Interviewer: The target is UPF0122 protein SE_0911 from Staphylococcus epidermidis.

Target sequence: MGQNDLVKTLRMNYLFDFYQSLLTNKQKNYLEFFYLQDYSLSEIADTFEVSRQAVYDNIRRTGDLVEDYESKLRLYQRFEKRRELYNLMKQSLNQPELLKQYITQLEELE

Starting minibinder: VTIAEQRRRLLFLLEKFLRALDRRDRARGGADGPAAEATYERYRRKVLRQLARLAEAEREARRRR

Nothing is measured in a lab: every structure and outcome here is a computed prediction.

The first step is L18F, in the binder's first helix. What happens?

Designer: Computed binding goes down, so Leu18 stays. The leucine rests against the target's Pro96, Leu99 and Lys100. The phenylalanine variant cannot be placed reliably, so crowding by the larger ring is only a guess.

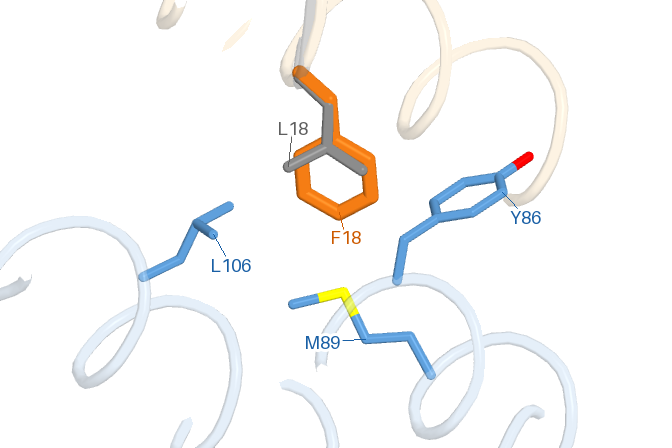
L18F, with the old binder laid onto the new pose, shows the old side chain in gray, the new in orange, and target Tyr86, Met89 and Leu106 in blue. Here and below, any dashes link polar atoms that lie close in one sampled model; a bond that most other predictions lack is treated as absent in the text.

Interviewer: What about L21Y, one turn along?

Designer: It is predicted to boost binding and becomes the incumbent. Leucine touches only the target's Pro96. Tyrosine keeps that contact, lies against target loop residue Asn94 and hydrogen-bonds to its backbone, so the longer reach probably helps.

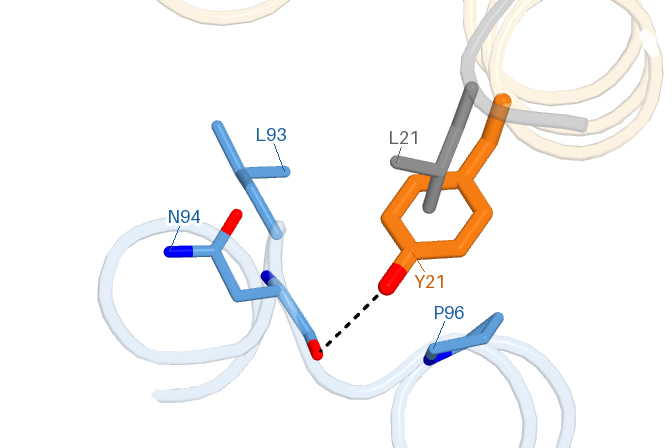
L21Y is shown with target Leu93, Asn94 and Pro96.

Interviewer: And R62A, in the second helix?

Designer: Predicted binding holds level, and Arg62 stays. Arginine contacts the target's Tyr14, Phe18 and Phe79 and forms a salt bridge with its Asp17. Alanine retains only Phe18, suggesting the rest contributes little overall.

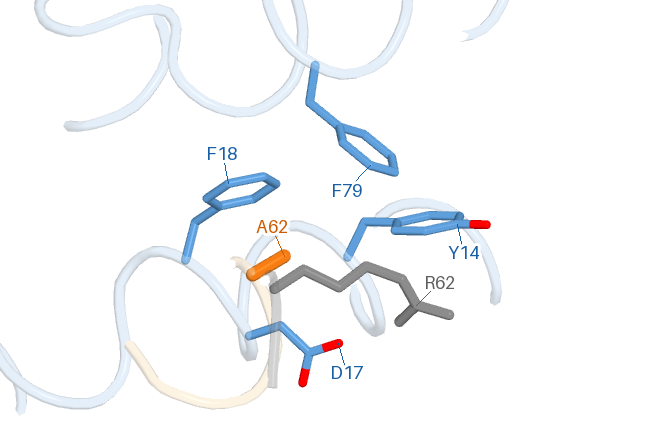
R62A is shown with target Tyr14, Asp17, Phe18 and Phe79.

Interviewer: What does P34E do, early in that helix?

Designer: It makes little computed difference and is not kept. Neither proline nor glutamate has a lasting contact with the target.

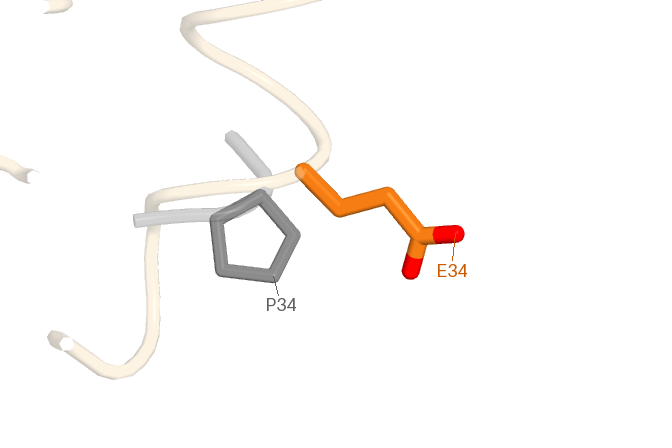
P34E has no target residue near enough to draw.

Interviewer: Back at position 21, how does Y21I fare?

Designer: It is expected to hurt, so tyrosine remains. Isoleucine still meets the target's Pro96 but loses both the packing and the hydrogen bond at its Asn94. Like leucine, it seems too short.

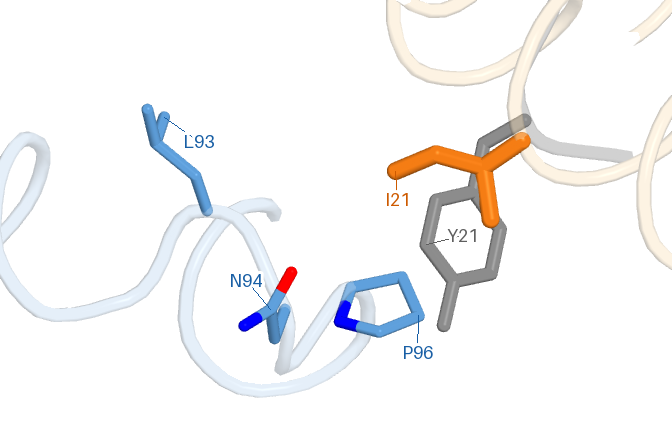
Y21I appears beside target Leu93, Asn94 and Pro96.

Interviewer: R59E reverses a charge on the second helix. With what result?

Designer: Computed binding goes up, giving a new incumbent. Arginine only grazes the target's Phe79, and in some models it sits near the target's Arg83, another positive charge. Glutamate forms a salt bridge with Arg83, plausibly turning repulsion into attraction.

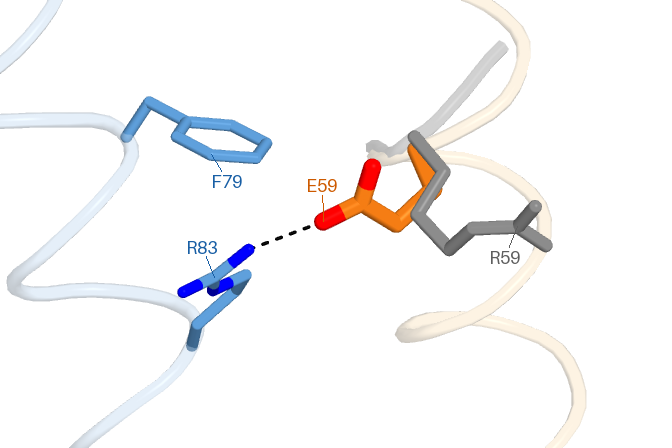
R59E is shown with target Phe79 and Arg83.

Interviewer: What if Y21F removes the tyrosine's hydroxyl?

Designer: The prediction barely moves, and Tyr21 stays. Phenylalanine loses the hydrogen bond but still covers the target's Asn94 and Pro96. That points to the aromatic ring as tyrosine's main advantage over leucine and isoleucine.

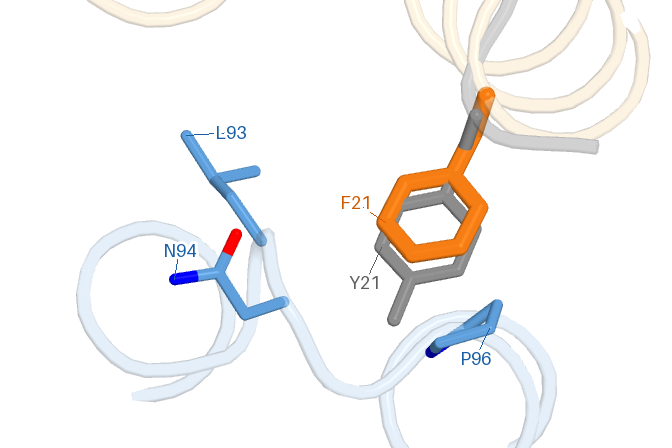
Y21F appears with target Leu93, Asn94 and Pro96.

Interviewer: How about E58Y, in the second helix?

Designer: That replacement is predicted to diminish binding and is dropped. Glutamate lies against the target's Phe79, forms a salt bridge with its Arg82 and hydrogen-bonds to its Tyr86. Tyrosine keeps the packing and hydrogen bond and also touches target Arg83, but has no charge for the bridge. The binder's Tyr21 and Tyr40 also lose hold of target Asn94, which may add to the cost.

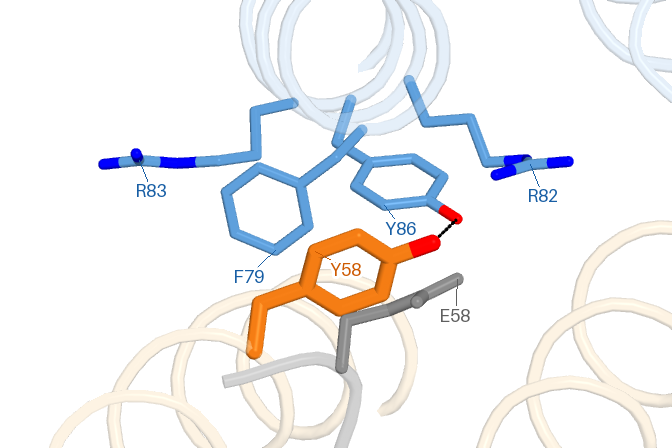
E58Y is shown among target Phe79, Arg82, Arg83 and Tyr86.

Interviewer: And L11W, in the first helix?

Designer: Expected binding is much the same, so leucine stays. Leucine touches the target's Glu107, while tryptophan also reaches its Ile103 and Leu106. The binder's Leu10 and Leu18 lose some packing, perhaps offsetting the gain.

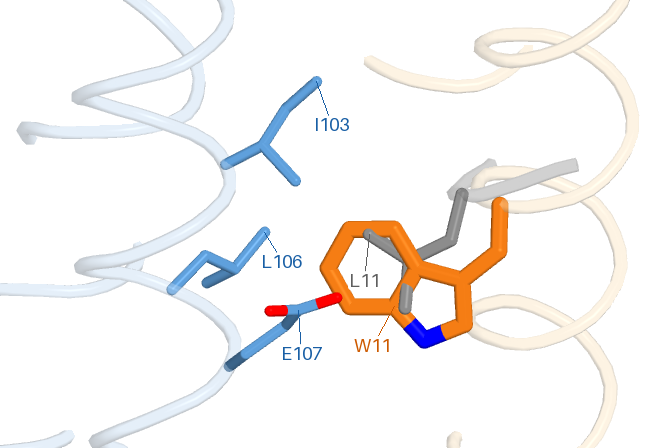
L11W appears with target Ile103, Leu106 and Glu107.

Interviewer: What does R62A do now that the binder carries Glu59?

Designer: Again computed binding is steady, and the incumbent stands. This time alanine keeps contact with the target's Tyr14, Phe18 and Phe79. The salt bridge to target Asp17 once more looks dispensable.

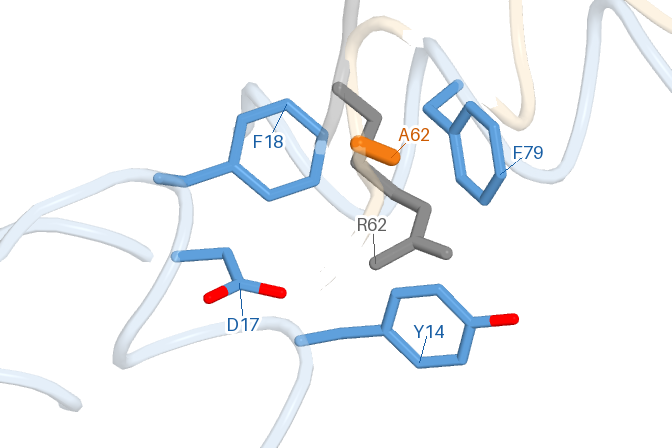
R62A appears beside target Tyr14, Asp17, Phe18 and Phe79.

Interviewer: What about T2S, in the binder's opening loop?

Designer: It is predicted to be neutral and is not carried forward. Neither small polar side chain engages the target consistently.

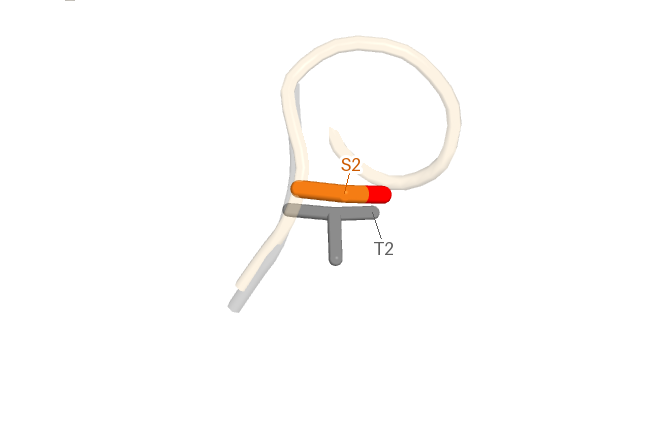
T2S is shown with no target residue in drawing range.

Interviewer: The next step is A52D, in the second helix. How does it do?

Designer: Computed binding goes up slightly, and this becomes the incumbent. Alanine has no stable partner, whereas aspartate forms a salt bridge with the target's Lys90. That pairing probably explains the small gain.

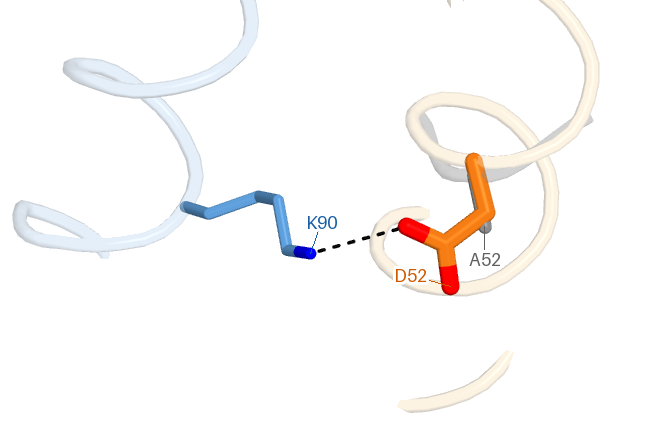
A52D is shown with target Lys90.

Interviewer: Returning to position 18, what does L18I give?

Designer: No clear shift in predicted binding, so Leu18 remains. Isoleucine gives up the target's Pro96 but keeps its Leu99 and Lys100. A side chain of leucine's size apparently fits here better than phenylalanine does.

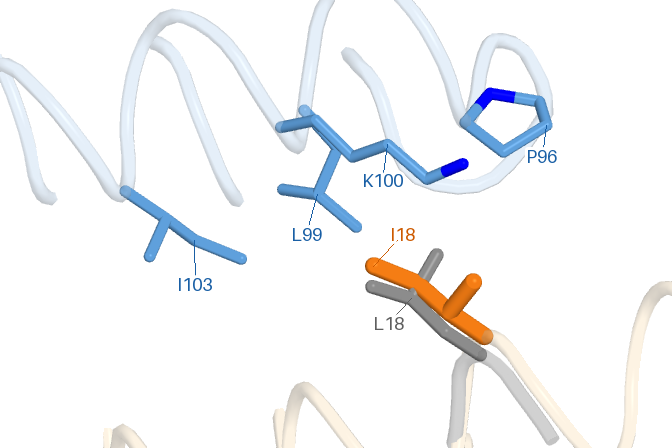
L18I appears with target Pro96, Leu99, Lys100 and Ile103.

Interviewer: And E58Q?

Designer: It is expected to hurt, and glutamate stays. Glutamine has nearly the same shape but no charge. It hydrogen-bonds to the backbone of target Phe79, yet loses the salt bridge to target Arg82 and the contacts with target Tyr86. Both replacements here break that bridge, suggesting the charge matters, though both also cost the binder's Tyr40 its hydrogen bond.

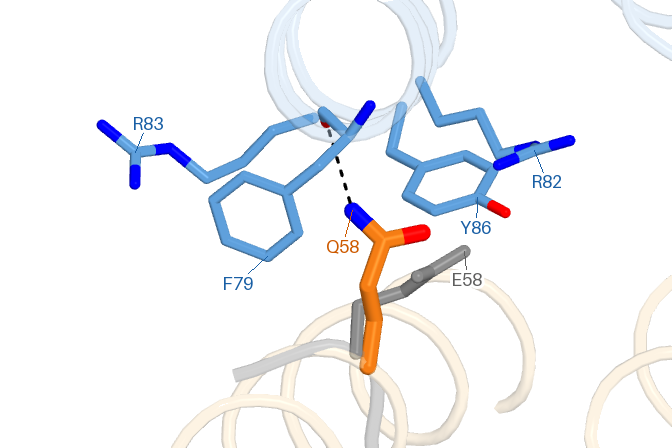
E58Q is shown among target Phe79, Arg82, Arg83 and Tyr86.

Interviewer: What happens when that second-helix tyrosine itself changes, in Y40L?

Designer: Modelled binding is about equal, and Tyr40 is retained. Leucine loses the hydrogen bond to the target's Asn94 and finds no steady contact. The binder's Arg44 bonds to Asn94 instead, which may compensate.

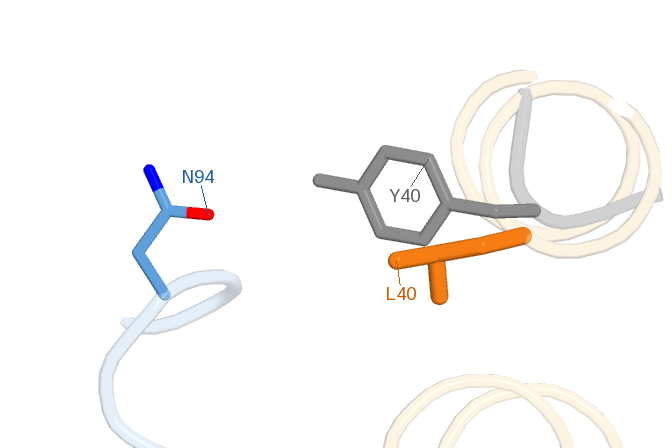
Y40L appears beside target Asn94.

Interviewer: How does Y21F fare on the present incumbent?

Designer: It again leaves predicted binding essentially unchanged, and tyrosine stays. The ring still lies against the target's Asn94 and Pro96 without the hydrogen bond, supporting the idea that the hydroxyl is optional.

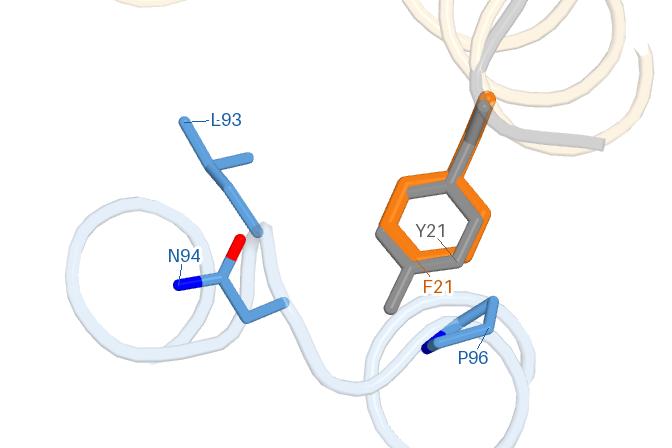
Y21F is shown with target Leu93, Asn94 and Pro96.

Interviewer: What about F17V, in the first helix?

Designer: Computed binding hardly changes, so Phe17 remains. Phenylalanine sits against the target's Leu93 and Leu99, while the smaller valine only brushes Leu99. The binder's Tyr40, Arg44 and Val47 pick up contacts with target Leu93, possibly making up the loss.

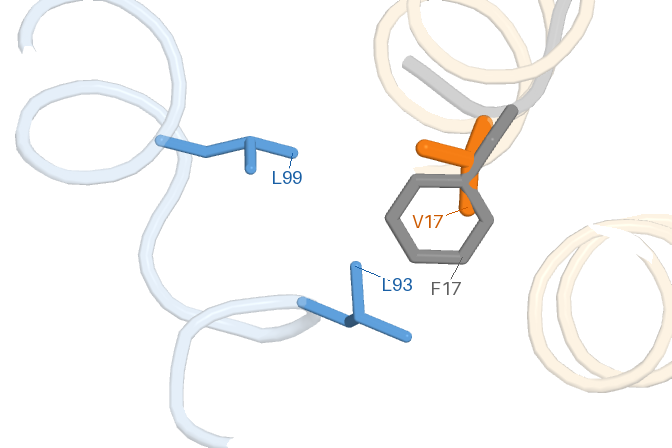
F17V appears with target Leu93 and Leu99.

Interviewer: And L48Y, in the second helix?

Designer: It is expected neither to help nor to hurt, and is not adopted. Leucine contacts the target's Lys90 and Leu93, and tyrosine keeps only Lys90. The binder's Arg44 may again fill in, reaching target Leu93 and Asn94.

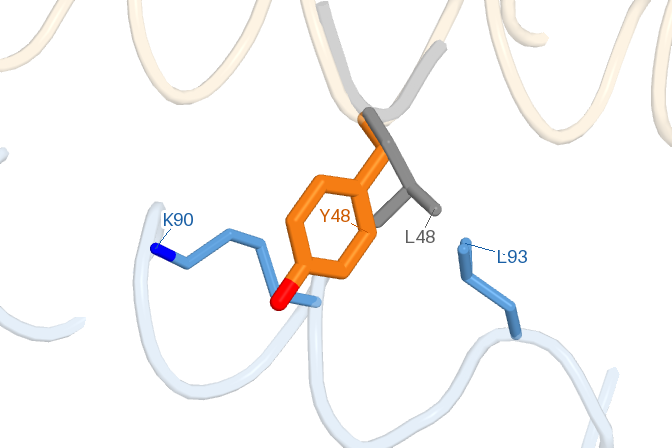
L48Y is shown with target Lys90 and Leu93.

Interviewer: Which variant ranks highest overall?

Designer: The one carrying L21Y, A52D and R59E. Its predicted binding is far better than the starting design's, with moderate confidence in the modelled interface.

Final sequence: VTIAEQRRRLLFLLEKFLRAYDRRDRARGGADGPAAEATYERYRRKVLRQLDRLAEAEEEARRRR

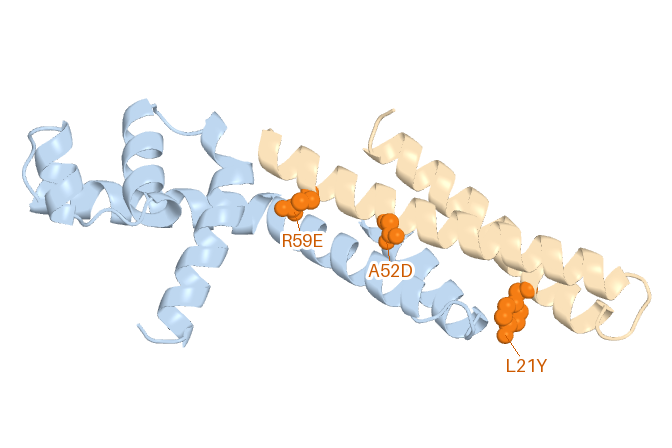
The whole complex shows the target in pale blue and the binder in pale orange, with the L21Y, A52D and R59E side chains as orange spheres.

Interviewer: So what does this target want from a binder?

Designer: The predictions favor acidic side chains on the binder's second helix, facing the target's positive charges: Glu58 for target Arg82, Glu59 for target Arg83 and, with a smaller benefit, Asp52 for target Lys90. They also favor an aromatic ring at binder position 21, tyrosine or phenylalanine, against the target's Asn94 and Pro96.

The modelled hydrophobic contact comes largely from the binder's Leu10, Leu14, Phe17, Leu18, Leu48, Leu51 and Leu54, which cover the target's Tyr86, Met89, Leu93, Leu99 and Ile103. Binder positions 10, 14, 51 and 54 are never varied, so their importance is inferred from contacts alone. Positions 11, 17, 40, 48 and 62 tolerate the individual replacements tried without gaining from them, as do 2 and 34, away from the interface.

The predictions argue against removing the negative charge at binder position 58, leaving arginine at 59, using leucine or isoleucine at 21, or putting phenylalanine at 18, where a leucine-sized side chain is favored.